Editing a nanobody against the RGS domain of human RGS2

The target is the RGS domain of human Regulator of G-protein signaling 2.

Target sequence: AFDELLASKYGLAAFRAFLKSEFCEENIEFWLACEDFKKTKSPQKLSSKARKIYTDFIEKEAPKEINIDFQTKTLIAQNIQEATSGCFTTAQKRVYSLMENNSYPRFLESEFYQDLC

Starting nanobody, numbered sequentially: QVQLVESGGALVQPGGSLRLSCAASGFISGNTILRWYRQAPGKEREWVAGILMIGHRTSYEDSVEGRFTISRDDARNTVYLQMNSLKPEDTAVYYCTKSDYFRNLGPTDEYWGQGTQVTVSS

Structure prediction before any mutation:
């Protein structure tokens, strides 16, 4: 299952390589950045990581802009001014769903998955 | 309607260089991905390199990174694969593909060329 793939060291590496071949690696990079963000305990580090995630993945014309709706982007923009651990949760779930529904089925038919098995 | 014509395949010695061309007919937009795949005899096809037209984004499979360079000539609707430091394991039929790109969703509607043979041998 997709959750087991992301929990596997070798599975995750193969999936990242697959996404690289499809120009969709920002999805997994964002998801992983959000996982790291949720583990951050320091308020100072939380604020800096939130802004980094925002500038890399969320703001308009970000270098690794993810595919989320305008309402979600707007809420993130408001919430990063006083970032909490949950400020990316909706976006993270959206990106997880995009990968599971679009990239994951193609990955299972790819040489990247066959090399993993 | 879309046609892709690969050319430039040849026999070269190890350490040599070769440039492949992929000429595309039809419309190419910023939302187009062109990718190179290769298939050695008796093996499965594998991805080699790609270019996303918007932003001139390129990506390479690890074993060719640093040796292969993908580039484009917009005026001729042509994408090139410059292959340097060629090794016997690079021997394969090389295919060019074209897909429509939907950001974060990936490629769709993949079209394939006929392939061009690259042989690296003494």
């Amino acid at each position: 299952a997709f959750d087991e793939l992301l929990a596997s060291k070798y599975g995750l590496a193969a999936f990242r390589a697959f996404l690289k071949s499809e120009f969709c690696e920002e999805n997994i990079e964002f998801w992983l950045a959000c996982e790291d963000f949720k583990k951050t305990k320091s308020p100072q580090k939380l604020s800096s990581k939130a802004r980094k995630i925002y500038t890399d993945f969320i703001e308009k014309e970000a270098p690794k802009e993810i595919n989320i709706d305008f309402q979600t982007k707007t809420l993130i923009a408001q919430n990063i001014q006083e970032a909490t651990s949950g400020c990316f949760t909706t976006a993270q779930k959206r990106v997880y769903s995009l990968m599971e529904n679009n990239s994951y089925p193609r990955f299972l038919e790819s040489e990247f998955y066959q090399d993993l098995c | 309607q879309v046609q892709l014509v690969e050319s430039g395949g040849a026999l070269v010695q190890p350490g040599g260089s070769l440039r492949l061309s992929c000429a595309a007919s039809g419309f190419i937009s910023g939302n187009t991905i062109l990718r190179w795949y290769r298939q050695a005899p008796g093996k499965e096809r594998e991805w080699v390199a790609g270019i996303l037209m918007i932003g001139h984004r390129t990506s390479y499979e690890d074993s060719v990174e640093g040796r292969f360079t993908i580039s484009r000539d917009d005026a001729r609707n042509t994408v090139y694969l410059q292959m340097n430091s060629l090794k016997p394991e690079d021997t394969a039929v090389y295919y060019c593909t074209k897909s429509d790109y939907f950001r974060n969703l990936g490629p769709t509607d993949e079209y394939w060329g006929q392939g061009t043979q690259v042989t690296v041998s003494s």

All structures and outcomes here come from computation, and none from an assay.

The R57N, S59D, P107R variant is predicted to be a far weaker binder than the starting nanobody. Originally, R57 in CDR2 forms salt bridges with target E25 and E26, S59 hydrogen-bonds to the target K20 backbone, and both rest against target F23. P107 in CDR3 lies against target E22. The variant has no reliable placement, so the loss can't be traced to one edit. The start remains the current lead.

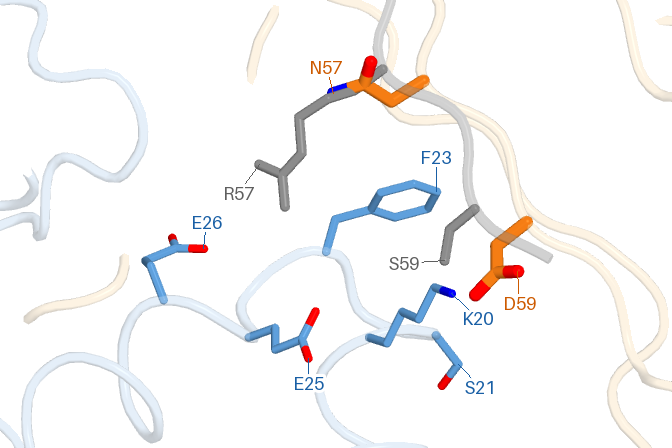
S59D and R57N with target K20, F23, E25 and E26, showing old side chains in gray, new ones in orange and target residues in blue. Dashes in these pictures mark polar contacts in a single prediction; only those that persist from model to model count as bonds in the text.

Per the model, binding after R57L, R103H and N104K moves downward. L57 keeps its contact with target F23 but can't form the salt bridges, while H103 gains a backbone hydrogen bond to target N67. K104 pairs with target E26, yet gives up several hydrogen bonds, including those to the backbone of target E65 and N67. Binder R35 and S59 lose their bonds to the target backbone too, and these losses probably outweigh the gains.

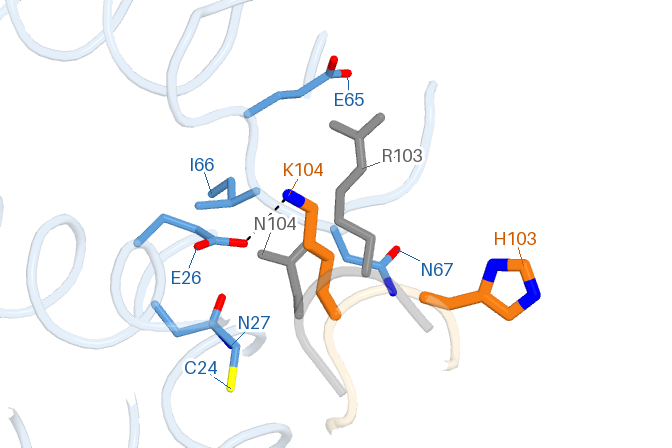
N104K and R103H with target E26, N27, E65 and N67.

So here's the deal with the L52M, R57V, G106Y variant: it is expected to bind far worse. In the current lead, L52 and R57 both lean on target F23, and G106 just grazes target E22, C24 and R106. Valine removes a charge, and tyrosine may not fit where glycine sits, but without a dependable pose those are guesses.

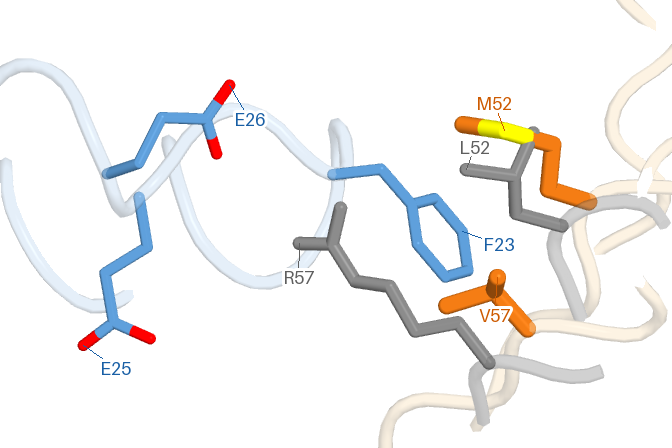
R57V and L52M with target F23, E25 and E26.

The model suggests that R103L, L105T and G106Y leave affinity far lower than before. This stretch of CDR3 normally holds target R106 through the backbone of binder L105, and the edited complex is too uncertain to read. G106Y recurs from the previous variant, which makes it a suspect, though other edits accompany it both times.

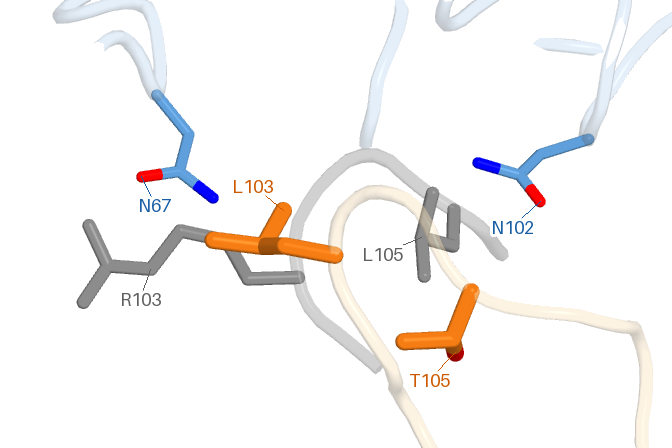
L105T and R103L with target N67 and N102, the old binder laid onto the new pose.

The R35Y, R103N, P107L variant is computed to be a much weaker binder than the current lead. It replaces the CDR1 arginine that bonds to the target S21 backbone, an arginine that only brushes target E65 and N67, and the proline against target E22. No trustworthy pose emerges. Losing that hydrogen bond or proline's restraint on the loop could each contribute.

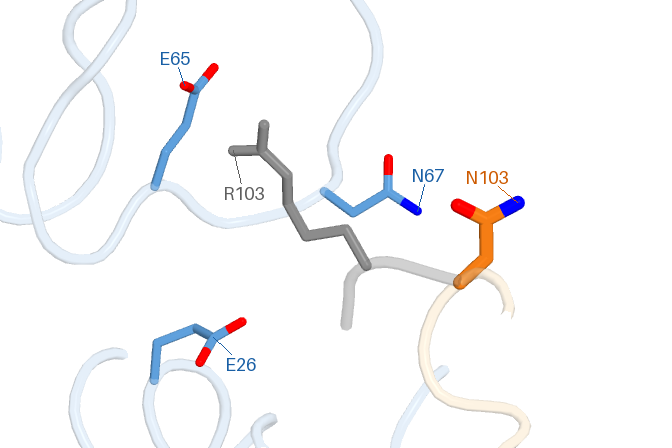
R103N with target E26, E65 and N67.

After R35Y, G50W and Y101W, modelled binding moves sharply downward. In the current lead, G50 sits at the edge of target F23, while Y101 lies against that residue and bonds to its backbone. The new contacts are uncertain. Extra aromatic bulk may crowd this area, and R35 is again missing.

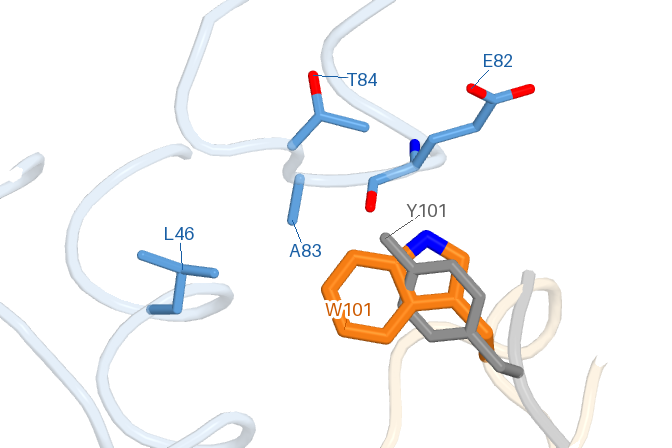
Y101W with target L46, E82, A83 and T84, the old binder laid onto the new pose.

Here's the deal with R103K, N104G and L105I: the variant is predicted to bind far better, and it becomes the current lead. Where R103 made only glancing contact, K103 lies against target E65, bonds to its backbone, and uses its own backbone to bond to target N67. G104 sheds asparagine's whole network except the backbone bond to target N27. I105 keeps the bond to target R106 and adds packing against target N102. Glycine may let the loop settle so that its neighbors fit better, though no edit is isolated. A residue with many contacts can evidently be replaceable.

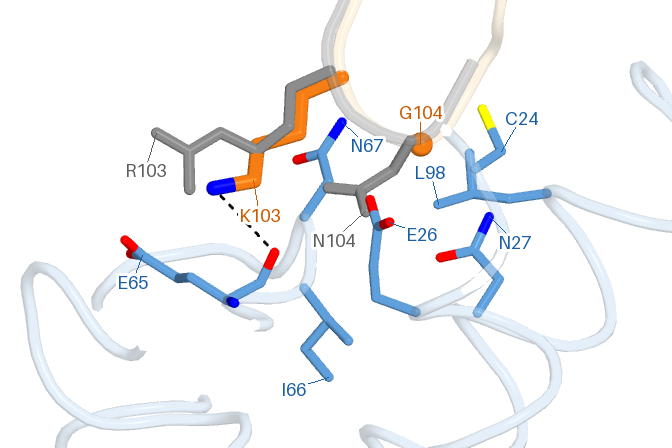
N104G and R103K with target E26, N27, E65 and N67.

The model suggests that I54D, I105L and T108L leave affinity about where it was. L105 keeps isoleucine's contacts and also reaches target L98, L108 skims target R106, and binder position 54 makes no lasting contact either way. Binder S59 and E65 lose their polar links to target K20. Leucine looks acceptable at 105, but these edits aren't carried forward.

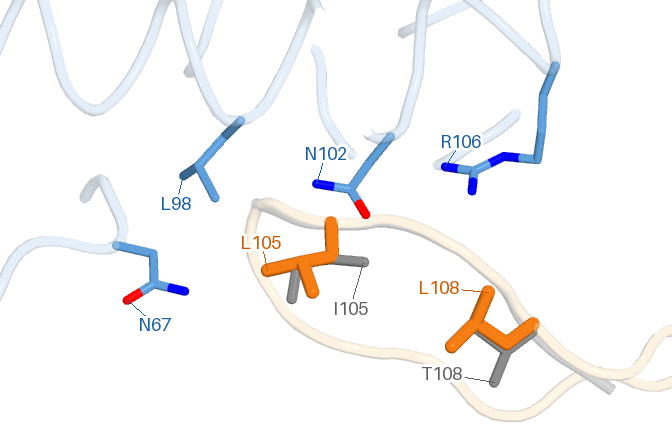
I105L and T108L with target L98, N102 and R106.

The R57Y, T58V, S59Y variant is essentially no different from the current lead in predicted binding, and isn't kept. Both tyrosines rest on target F23, Y59 also meets target K20, and V58 has no stable contact. The salt bridge to target E25 goes, as do a hydrogen bond and a salt bridge to target K20. Aromatic packing plausibly makes up for them.

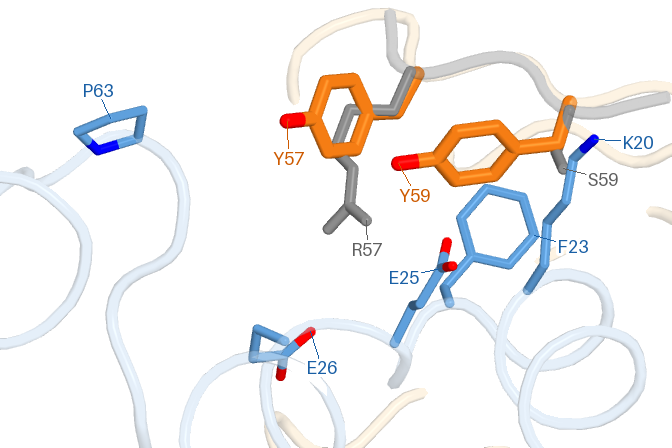
S59Y and R57Y with target K20, F23, E25 and E26.

Per the model, binding after I51N, I105N and P107N drops steeply. The original side chains are all nonpolar: I51 lightly touches target F23, I105 meets target N102, and P107 meets target E22. Asparagines may undermine that packing or the shape of the loops, but there is no reliable pose to check.

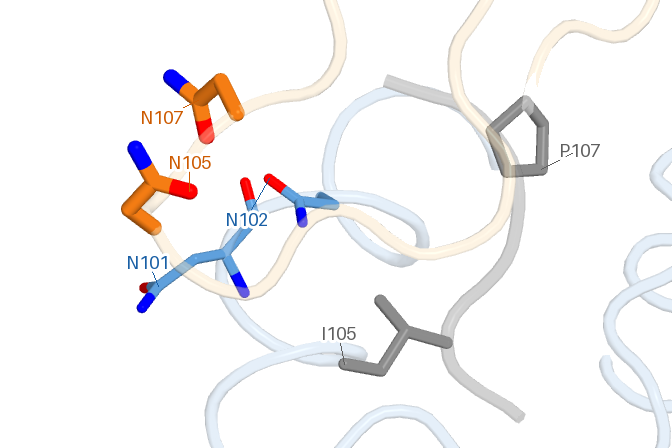
I105N and P107N with target N101 and N102, the old binder laid onto the new pose.

With I33L, I54R and S99A, the deal is slightly better predicted binding, making this the current lead. L33 in CDR1 sits against target F23 just as isoleucine did, and binder positions 54 and 99 make no consistent contact before or after. Binder S59 even loses its bond to target K20, so the contacts don't explain the small gain.

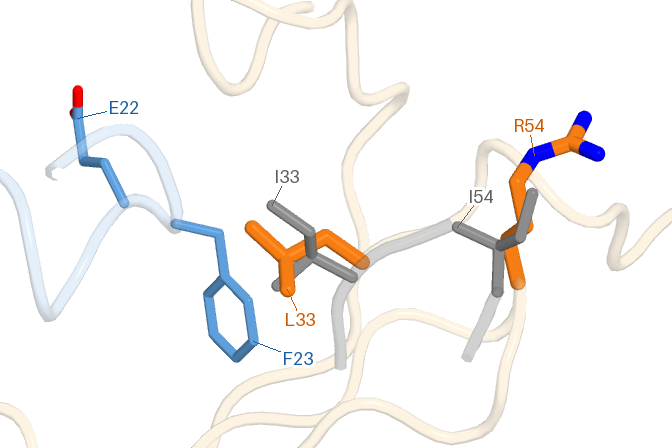
I33L and I54R with target E22 and F23.

The model suggests that R35N, I51W and L52Y leave affinity much lower. Asparagine is probably too short to replace arginine's bond to target S21, and larger rings at 51 and 52 may disturb the fit around target F23. Both are inferences, since the variant can't be placed with confidence.

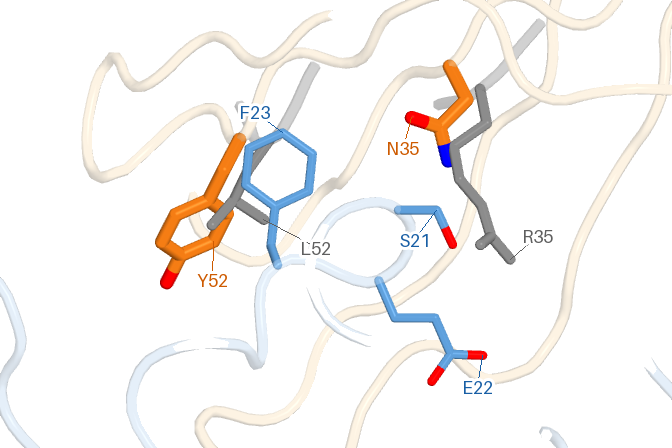
R35N and L52Y with target S21, E22 and F23.

The L33H, R35H, G106I variant is predicted to be a far weaker binder than the current lead. Histidines replace a hydrophobic partner of target F23 and the long donor to target S21, while a branched side chain replaces the glycine near target E22. The pose is again unresolved, so the blame can't be divided.

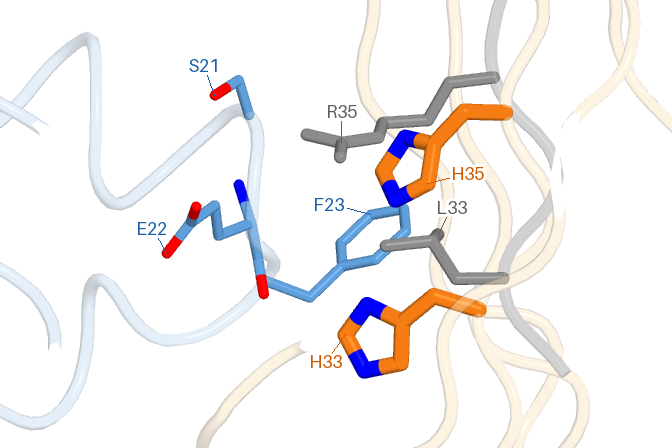
L33H and R35H with target S21, E22 and F23.

After R54E, D100R and Y101W, computed binding moves upward, and this variant becomes the current lead. W101 stays against target F23, but its hydrogen bond goes to the backbone of target E22, where tyrosine's went to that of F23. The larger ring may cover this patch better. Binder positions 54 and 100 still lack steady contacts, though their charge reversals could matter. Y101W's earlier poor showing therefore probably reflects its companions, R35Y and G50W, or the different background.

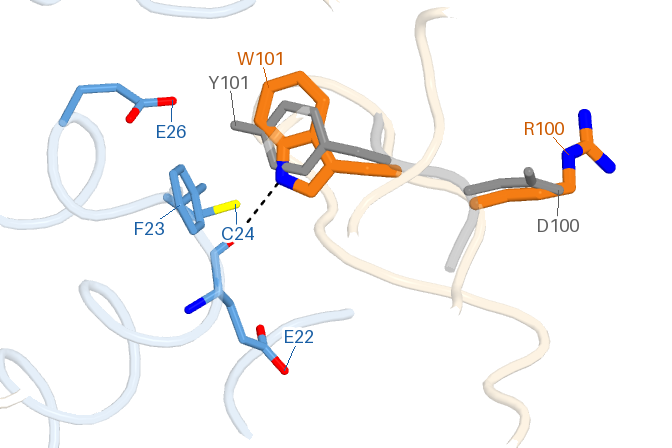
Y101W and D100R with target E22, F23, C24 and E26.

So here's the deal with S59V, W101H and P107E: the variant is expected to bind far worse. V59 touches target K20 and F23, H101 bonds to the backbone of target E22 and F23, and binder K103 gains a salt bridge to target E26. However, E107 puts a negative charge beside target E22, histidine offers less surface than tryptophan, and binder R57 leaves target F23. Repulsion and poorer packing likely outweigh the added bonds.

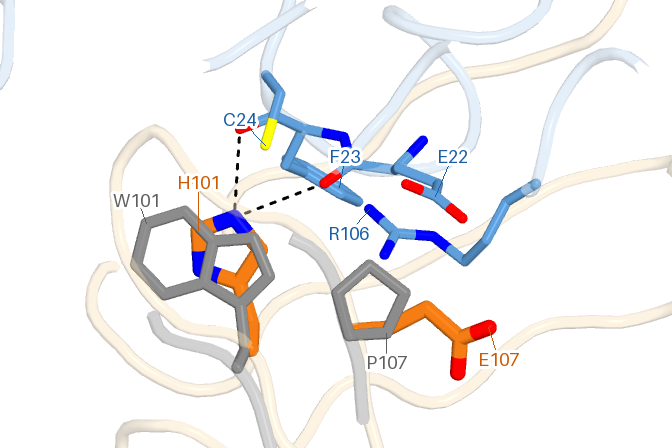
W101H and P107E with target E22, F23, C24 and R106.

The best design overall comes from the R54E, D100R, Y101W variant. Relative to the start it carries I33L, I54E, S99A, D100R, Y101W, R103K, N104G and L105I, and it is predicted to bind far better, with a confidently modelled interface.

Final sequence: QVQLVESGGALVQPGGSLRLSCAASGFISGNTLLRWYRQAPGKEREWVAGILMEGHRTSYEDSVEGRFTISRDDARNTVYLQMNSLKPEDTAVYYCTKARWFKGIGPTDEYWGQGTQVTVSS

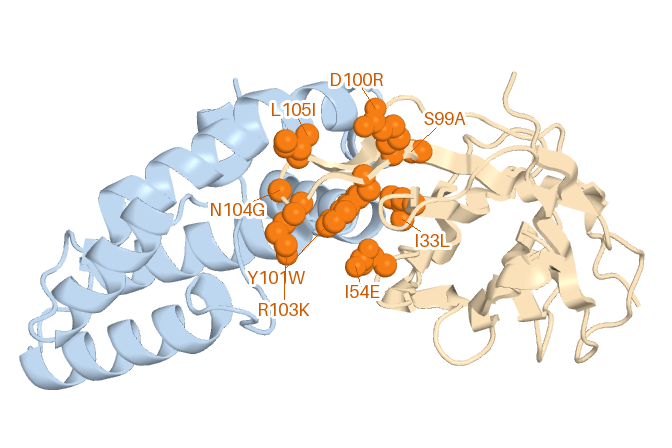
The final complex, with the target pale blue, the binder pale orange and side chains that differ from the start as orange spheres.

The predictions favor a binder that surrounds target F23, using aliphatic side chains at 33 and 52 and a large aromatic hydrogen-bond donor at 101. Binder R57 and S59 complete that patch, and tyrosines are tolerated there together. Nearby, binder R35 reaches the target S21 backbone, while framework W47, Y60 and D62 hold target K20 through packing, a backbone bond and a salt bridge.

In CDR3, the favored combination is lysine at 103 against target E65 and N67, glycine at 104 bonding to target N27, and isoleucine or leucine at 105 against target N102, followed by G106 and P107. Every variant that replaces binder R35, G106 or P107 is predicted to bind far worse, although always alongside other edits. The cautious choice is to keep those residues, and to avoid bulk at 106, an acid facing target E22, and large rings at binder positions 50 to 52.